# A nanobody against a Leptospira cyclic nucleotide-binding domain

The site on the cyclic nucleotide-binding domain protein of *Leptospira borgpetersenii* posed a mixed chemical problem. A binder had to cover nonpolar side chains on both helices and strands while also accommodating the polar groups of a loop. All structures and binding effects described here were computed, and none was tested experimentally.

Target sequence: MNEIRDSNSWKALAESRHFRGLTSHQITQLELIMTLHKVNAGSILVKEKEFYGDAYIIRSGKVNVYQEGNLLAELTDGDFVGEIYNISKSFVSNYTFQAEIDTELYSIQQNDLIDYVKKNPGVYMRMNTVYS

Starting nanobody, numbered sequentially along the chain: QVQLQESGGGLVQAGGSLRLSCAASGTILSINDIGWYRQAPGKQREWVAGILYIGVTDYADFVKGRFTISRDNAKNTVFLQMNSLKPEDTAVYYCNRLVLGAGFIPGPWGKGTQVTVSS

Predicted structure:
Amino acid sequence: MNEIRDSNSWKALAESRHFRGLTSHQITQLELIMTLHKVNAGSILVKEKEFYGDAYIIRSGKVNVYQEGNLLAELTDGDFVGEIYNISKSFVSNYTFQAEIDTELYSIQQNDLIDYVKKNPGVYMRMNTVYS
Amino acid sequence: QVQLQESGGGLVQAGGSLRLSCAASGTILSINDIGWYRQAPGKQREWVAGILYIGVTDYADFVKGRFTISRDNAKNTVFLQMNSLKPEDTAVYYCNRLVLGAGFIPGPWGKGTQVTVSS
Repeated sequence: MNEIRDSNSWKALAESRHFRGLTSHQITQLELIMTLHKVNAGSILVKEKEFYGDAYIIRSGKVNVYQEGNLLAELTDGDFVGEIYNISKSFVSNYTFQAEIDTELYSIQQNDLIDYVKKNPGVYMRMNTVYS
Repeated sequence: QVQLQESGGGLVQAGGSLRLSCAASGTILSINDIGWYRQAPGKQREWVAGILYIGVTDYADFVKGRFTISRDNAKNTVFLQMNSLKPEDTAVYYCNRLVLGAGFIPGPWGKGTQVTVSS
């Protein structure tokens, strides 16, 4: 029951520009490794100079990105929270990611993400699109 | 700081081949995940092919079977072999390192290398 409700929300989000080019199978397989979390405004999701384990995708809300107290970016629905260099290697964050408003996140454990990317390297590469 | 330089583009007739090069200084490409991207005028940049540092490769559907990505560690260079080229492959081609989740920080993009495929 809960997976069906969340699956519909994820599928709608996965049709956005953030996930353009993923097949239906790739979208479904990513959903299977996700857990929904809710955080309050002001929550620190990832703190600069600290290790973190999970990757996050914003289901709904807003997350600010800071470095040394300076606001660098504002992330919203579909954006990835955190950064992973060389998918198989770690992982000390260069930035602080903080929820600006009450925010719902899809959380993915690092080992599950690594396994998924090894099977679906194109997804990793597409989700890593840099806006010009 | 990674510095990547694209080369190997040119004008070619449909059905022809080109090999693009992504050469690095200041880092070792054999320990980085690398992607090729392309951008036609008025369109968004799109992913074409990638090679993970562990050697796993993948391709966008529109180039699968025609393009091959490879790495030469001795030359610190990643290549894109492009066969059976079509006019719709016309674009500026770019290479860059992959960092999952870094979409909020525009990576430095090179000038790219122009590929033009005539009918």

At the start, the binder's Trp47, Leu52 and Leu98 lay against the target helix bearing Tyr124 and Met125. In CDR3, Leu100 reached target Phe80, Ile84, Tyr124 and Met127, while Phe104 rested on the strands.

## Contacts across the CDR loops

Once I54L and D58N were introduced, the predicted interaction weakened. In CDR2, Ile54 had touched target Lys118, and Asp58 had hydrogen-bonded to the backbone of target Gly122. The mutant could not be placed reliably, and neither mutation could be blamed separately.

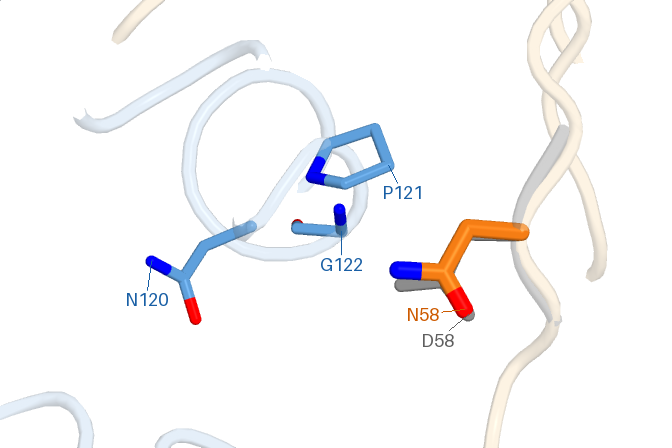
D58N on the earlier pose near target Asn120, Pro121 and Gly122, with the old side chain gray, the new one orange and target residues blue. Here and below, any dashes link polar atoms that lie close in one sampled model; a bond that most other predictions lack is treated as absent in the text.

The A102P mutant was assessed next, and its predicted binding was weaker than that of the working design, still the starting sequence. Binder Ala102 had made no consistent contact, and the mutant gave no trustworthy pose, so contacts did not explain the loss.

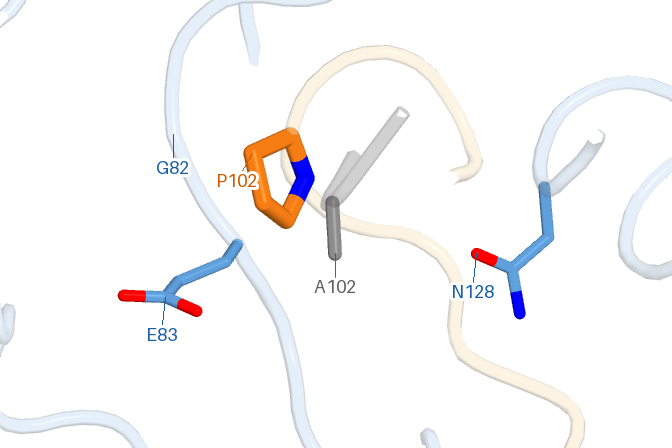
A102P on the earlier pose, near target Gly82, Glu83 and Asn128.

With D33N included, the binder was expected to track the working design closely. Binder Asp33 had hydrogen-bonded to target Tyr124, whereas the neutral Asn33 bonded to the backbone of target Ile84 in a shifted pose. Gains and losses apparently balanced, and Asp33 was retained.

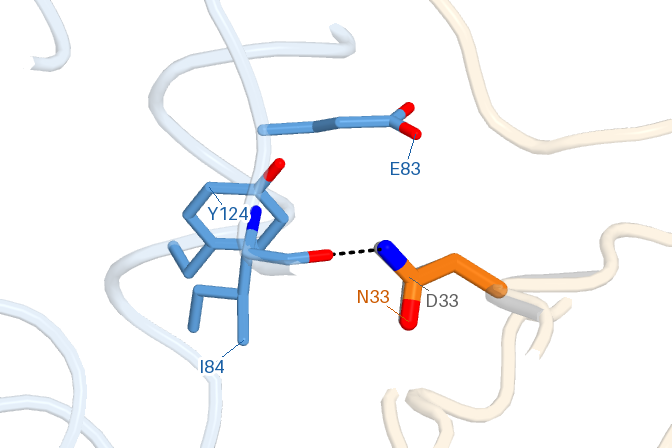
D33N with the old binder laid onto the new pose, beside target Glu83, Ile84 and Tyr124.

## The CDR3 backbone

A102P with P106G strengthened predicted binding, and the pair entered the working design. Neither original residue had held a steady contact. Now Pro102 lay against target Leu75 and Phe97, taking them over from binder Phe104, and Gly106 grazed target Val130. Since A102P alone had done worse, the flexible glycine may have let the loop seat the new proline, although P106G was never tried alone.

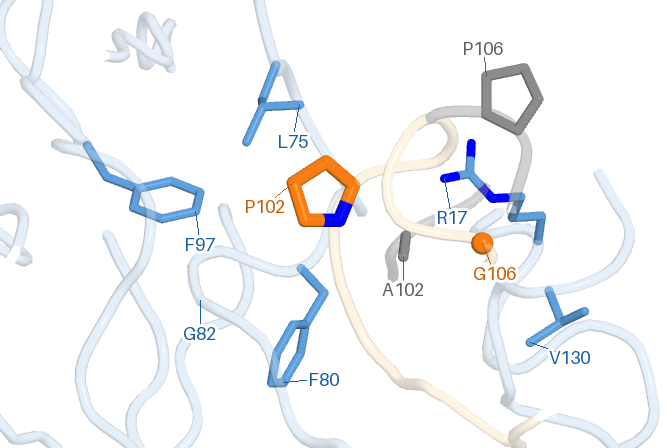
A102P and P106G with the old binder laid onto the new pose, near target Leu75, Phe97 and Val130.

The G103S change helped modelled binding and was carried forward. Binder Gly103 had only brushed target Thr129, and Ser103 made similarly faint contact with target Arg17. The contacts offered little explanation, though serine might have restricted the loop usefully.

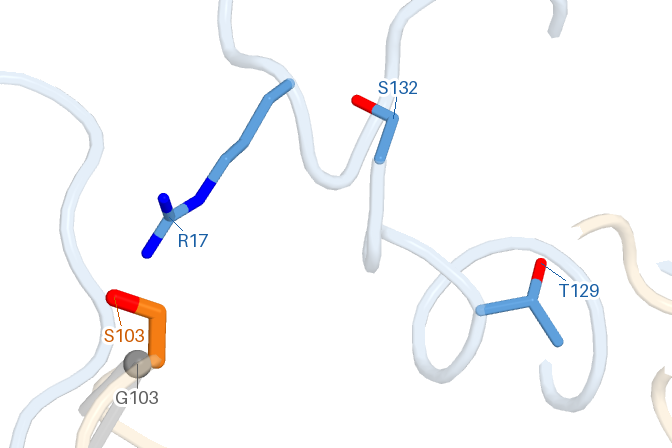
G103S near target Arg17, Thr129 and Ser132.

The V99P mutant was expected to bind far less avidly than the working design. Binder Val99 had leaned on target Tyr85, and with proline no dependable pose emerged. Proline lacks an amide hydrogen and constrains the backbone, which may have distorted the stretch leading into binder Leu100.

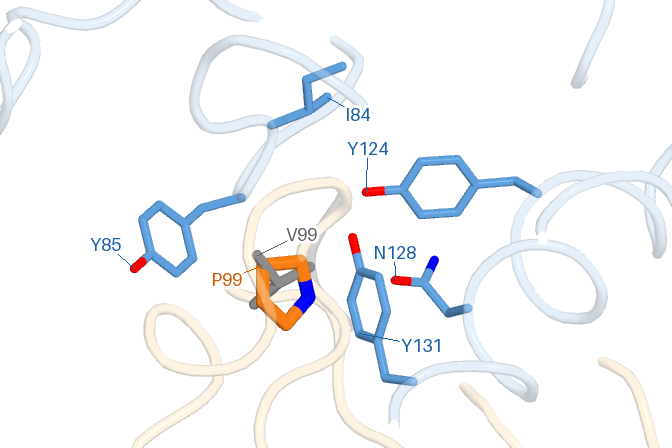
V99P among target Ile84, Tyr85, Tyr124 and Asn128.

Once I31L and V99P were introduced together, the computed interaction weakened greatly. Binder Ile31 had made a backbone hydrogen bond to target Asn86, beside the Tyr85 contact made by binder Val99. Again the complex could not be modelled confidently. I31L did not rescue the proline, and its own effect remained unknown.

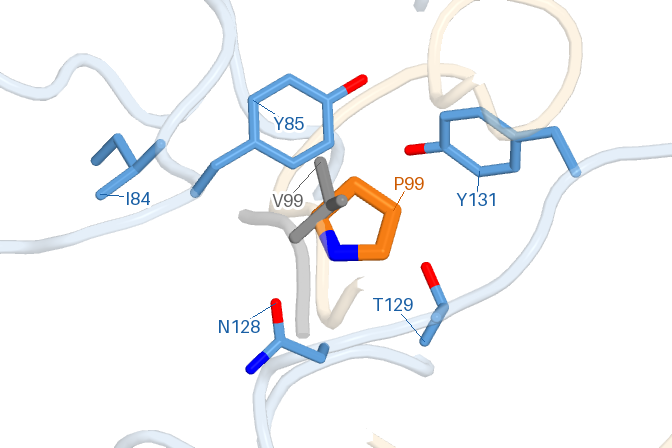
V99P in the double mutant, near target Tyr85, Asn128 and Thr129.

## Aromatic contacts and their neighbours

For the mutant combining N32Y and F104P, predicted binding was weaker than that of the working design. Binder Tyr32 made fuller contact with target Tyr85 than Asn32 had. However, binder Phe104 had spanned target Val65, Ala73 and Tyr95, and Pro104 reached only Ala73. Losing the broad aromatic ring plausibly outweighed any gain, though the mutations were not separated.

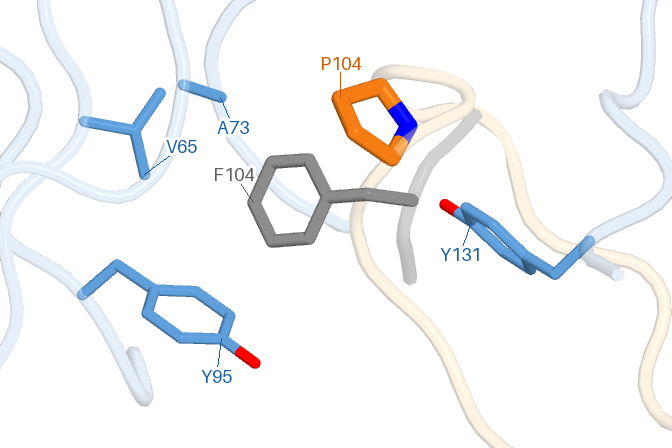
F104P beside target Val65, Ala73 and Tyr95.

As long as I54W and F104P were included, the binder was predicted to underperform the working design by a wide margin. Binder Trp54 met target Val117 in place of Ile87 and Lys118, while Pro104 gave up the phenylalanine's strand packing and merely skimmed target Glu83, Tyr85 and Tyr95. Binder Tyr53 also lost target Asn86 and Lys89, suggesting a disturbance beyond the mutated positions.

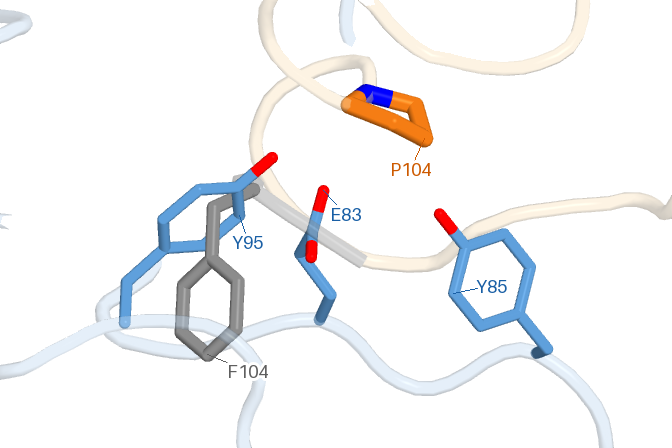
F104P with the old binder laid onto the new pose, near target Glu83, Tyr85 and Tyr95.

D33R with Y53F sharply weakened predicted binding. Binder Asp33 had shared a backbone hydrogen bond with target Tyr85, and binder Tyr53 had rested on target Asn86 and Lys89. A longer, oppositely charged side chain or a missing hydroxyl might have suited this polar loop poorly, but without a credible pose the cause stayed open.

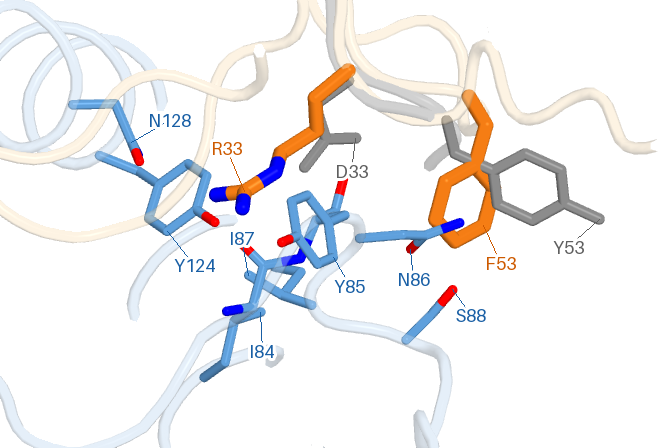
D33R and Y53F on the earlier pose, near target Tyr85, Asn86 and Tyr124.

The I105L change was about neutral for predicted binding and was not adopted at this point. Both isomers contacted target Glu83 and Tyr95, consistent with their similar size and hydrophobicity. New hydrogen bonds elsewhere, to target Tyr124 and Thr129, brought no evident benefit.

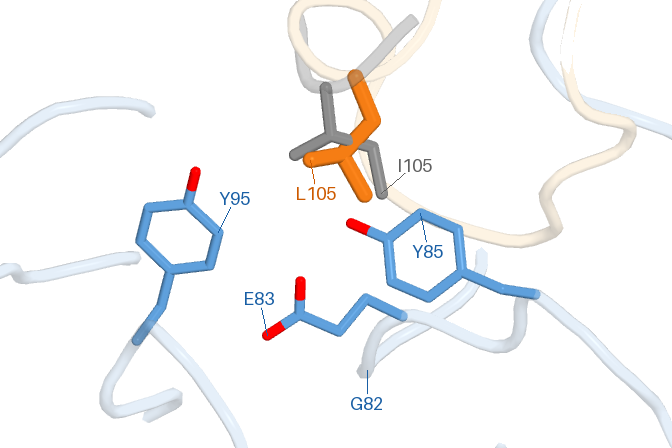
I105L beside target Glu83, Tyr85 and Tyr95.

The mutant carrying L52W and Y53H was expected to bind much less avidly than the working design. Binder Trp52 kept the leucine's contacts with target Tyr124 and Met125 and added Ile87, Val117 and Lys118. Yet binder His53 lacked the tyrosine's contact with target Lys89, and binder Asp33 lost its backbone bond to target Tyr85. The bulky indole may have displaced its neighbours, though the histidine could also have been responsible.

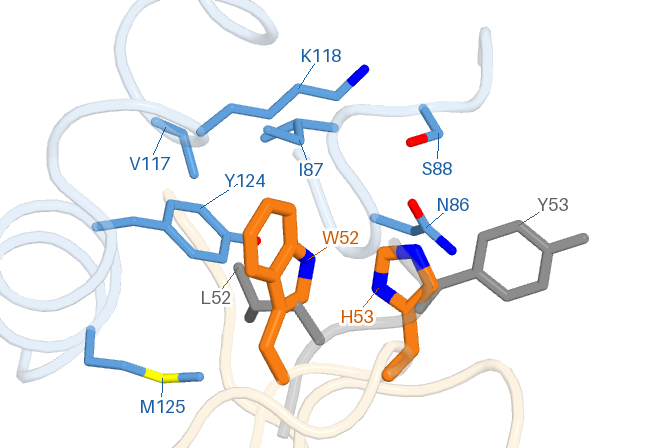
L52W and Y53H among target Asn86, Ile87, Lys118, Tyr124 and Met125.

## The helical face and adjoining loop

Once D58F and I105L were introduced, the predicted interaction strengthened greatly, and both joined the working design. Binder Asp58 had sat against target Gly122 and Met125, whereas Phe58 covered Pro121 and Met125. Binder Leu105 kept the contacts with target Glu83 and Tyr95.

Because I105L alone had been neutral, D58F was the likely source of the gain, presumably by replacing a charge with an aromatic face against nonpolar side chains. CDR1 also gained hydrogen bonds, from Asn32 to the backbone of target Tyr85 and from Asp33 to target Tyr124.

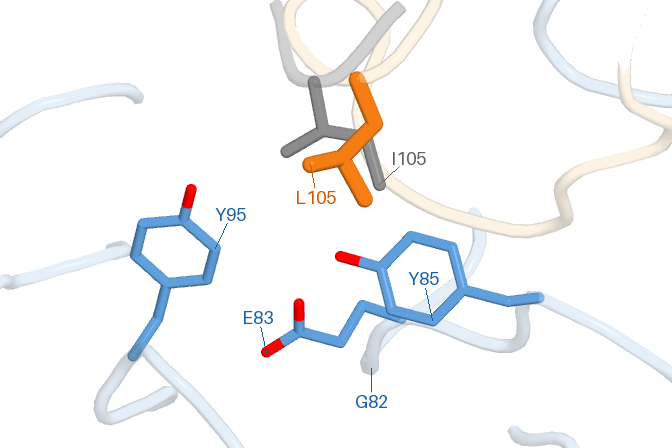
I105L in the double mutant, near target Gly82, Glu83 and Tyr95.

For the mutant pairing F58L with L100M, computed binding was far weaker than that of the working design. Binder Leu58 still touched target Pro121 and Met125 and added Val117. Binder Met100 kept most of the leucine's contacts, trading packing on target Asn128 for Ile84. These modest differences did not explain the drop. Altered side-chain shapes may have disturbed the fit, since binder Asn32 and Leu98 lost hydrogen bonds to target Tyr85 and Tyr124, respectively.

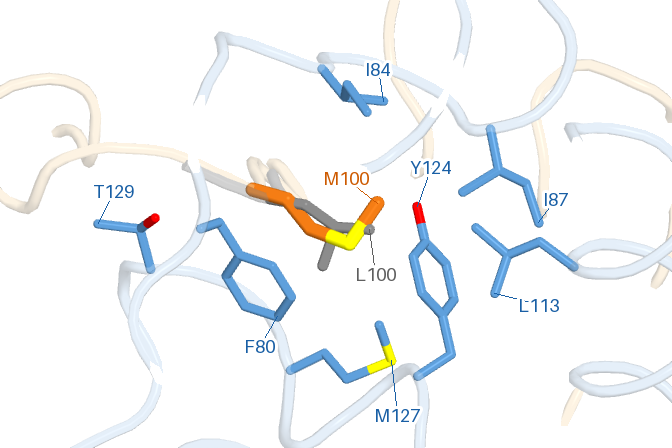
L100M among target Phe80, Ile84, Tyr124 and Met127.

With N32K included, the binder was expected to underperform the working design. Binder Lys32 lay against target Tyr85 without the asparagine's hydrogen bond to its backbone, and binder Leu98 lost its bond to target Tyr124. A short, neutral amide seemed a better match for that backbone than a long, charged chain.

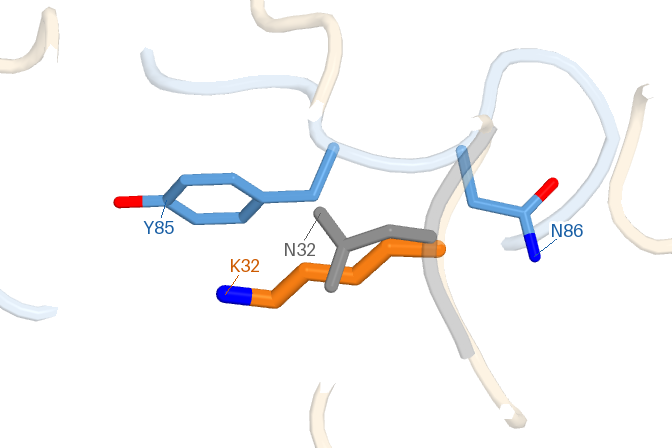
N32K beside target Tyr85 and Asn86.

## The whole interface

The best design carried D58F, A102P, G103S, I105L and P106G. Its interface was modelled with confidence, and it was predicted to bind far better than the starting nanobody.

Final sequence: QVQLQESGGGLVQAGGSLRLSCAASGTILSINDIGWYRQAPGKQREWVAGILYIGVTFYADFVKGRFTISRDNAKNTVFLQMNSLKPEDTAVYYCNRLVLGPSFLGGPWGKGTQVTVSS

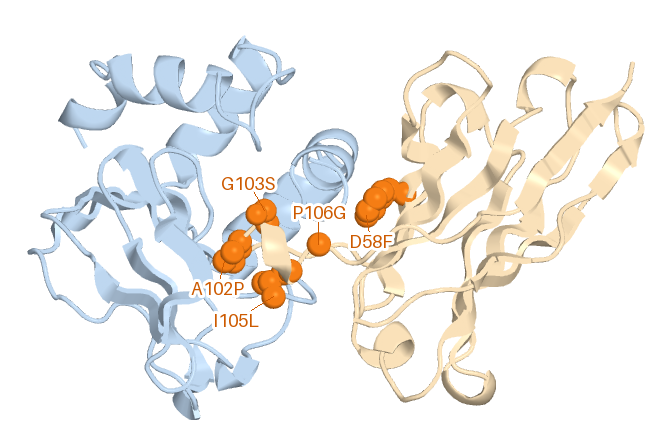
The final complex, with the target pale blue, the binder pale orange and side chains that differ from the start as orange spheres.

## What this target wanted from a binder

The predictions favored nonpolar coverage of both helices and strands. On the helical face, that meant an aromatic ring at binder position 58 against target Pro121 and Met125, alongside the binder's Trp47, Leu52, Leu98 and Leu100. On the strands, it meant binder Pro102 accompanied by Gly106, a broad ring at 104, and either leucine or isoleucine at 105. Serine was preferred to glycine at 103.

Along the target's loop, the models favored preserved backbone hydrogen bonds and short polar side chains on the binder: asparagine at 32, and aspartate or asparagine at 33. They argued against V99P, N32K and A102P on its own. Proline at 104, tryptophan at 52 or 54, arginine at 33 and the F58L and L100M pair also looked best avoided, although that evidence came only from double mutants.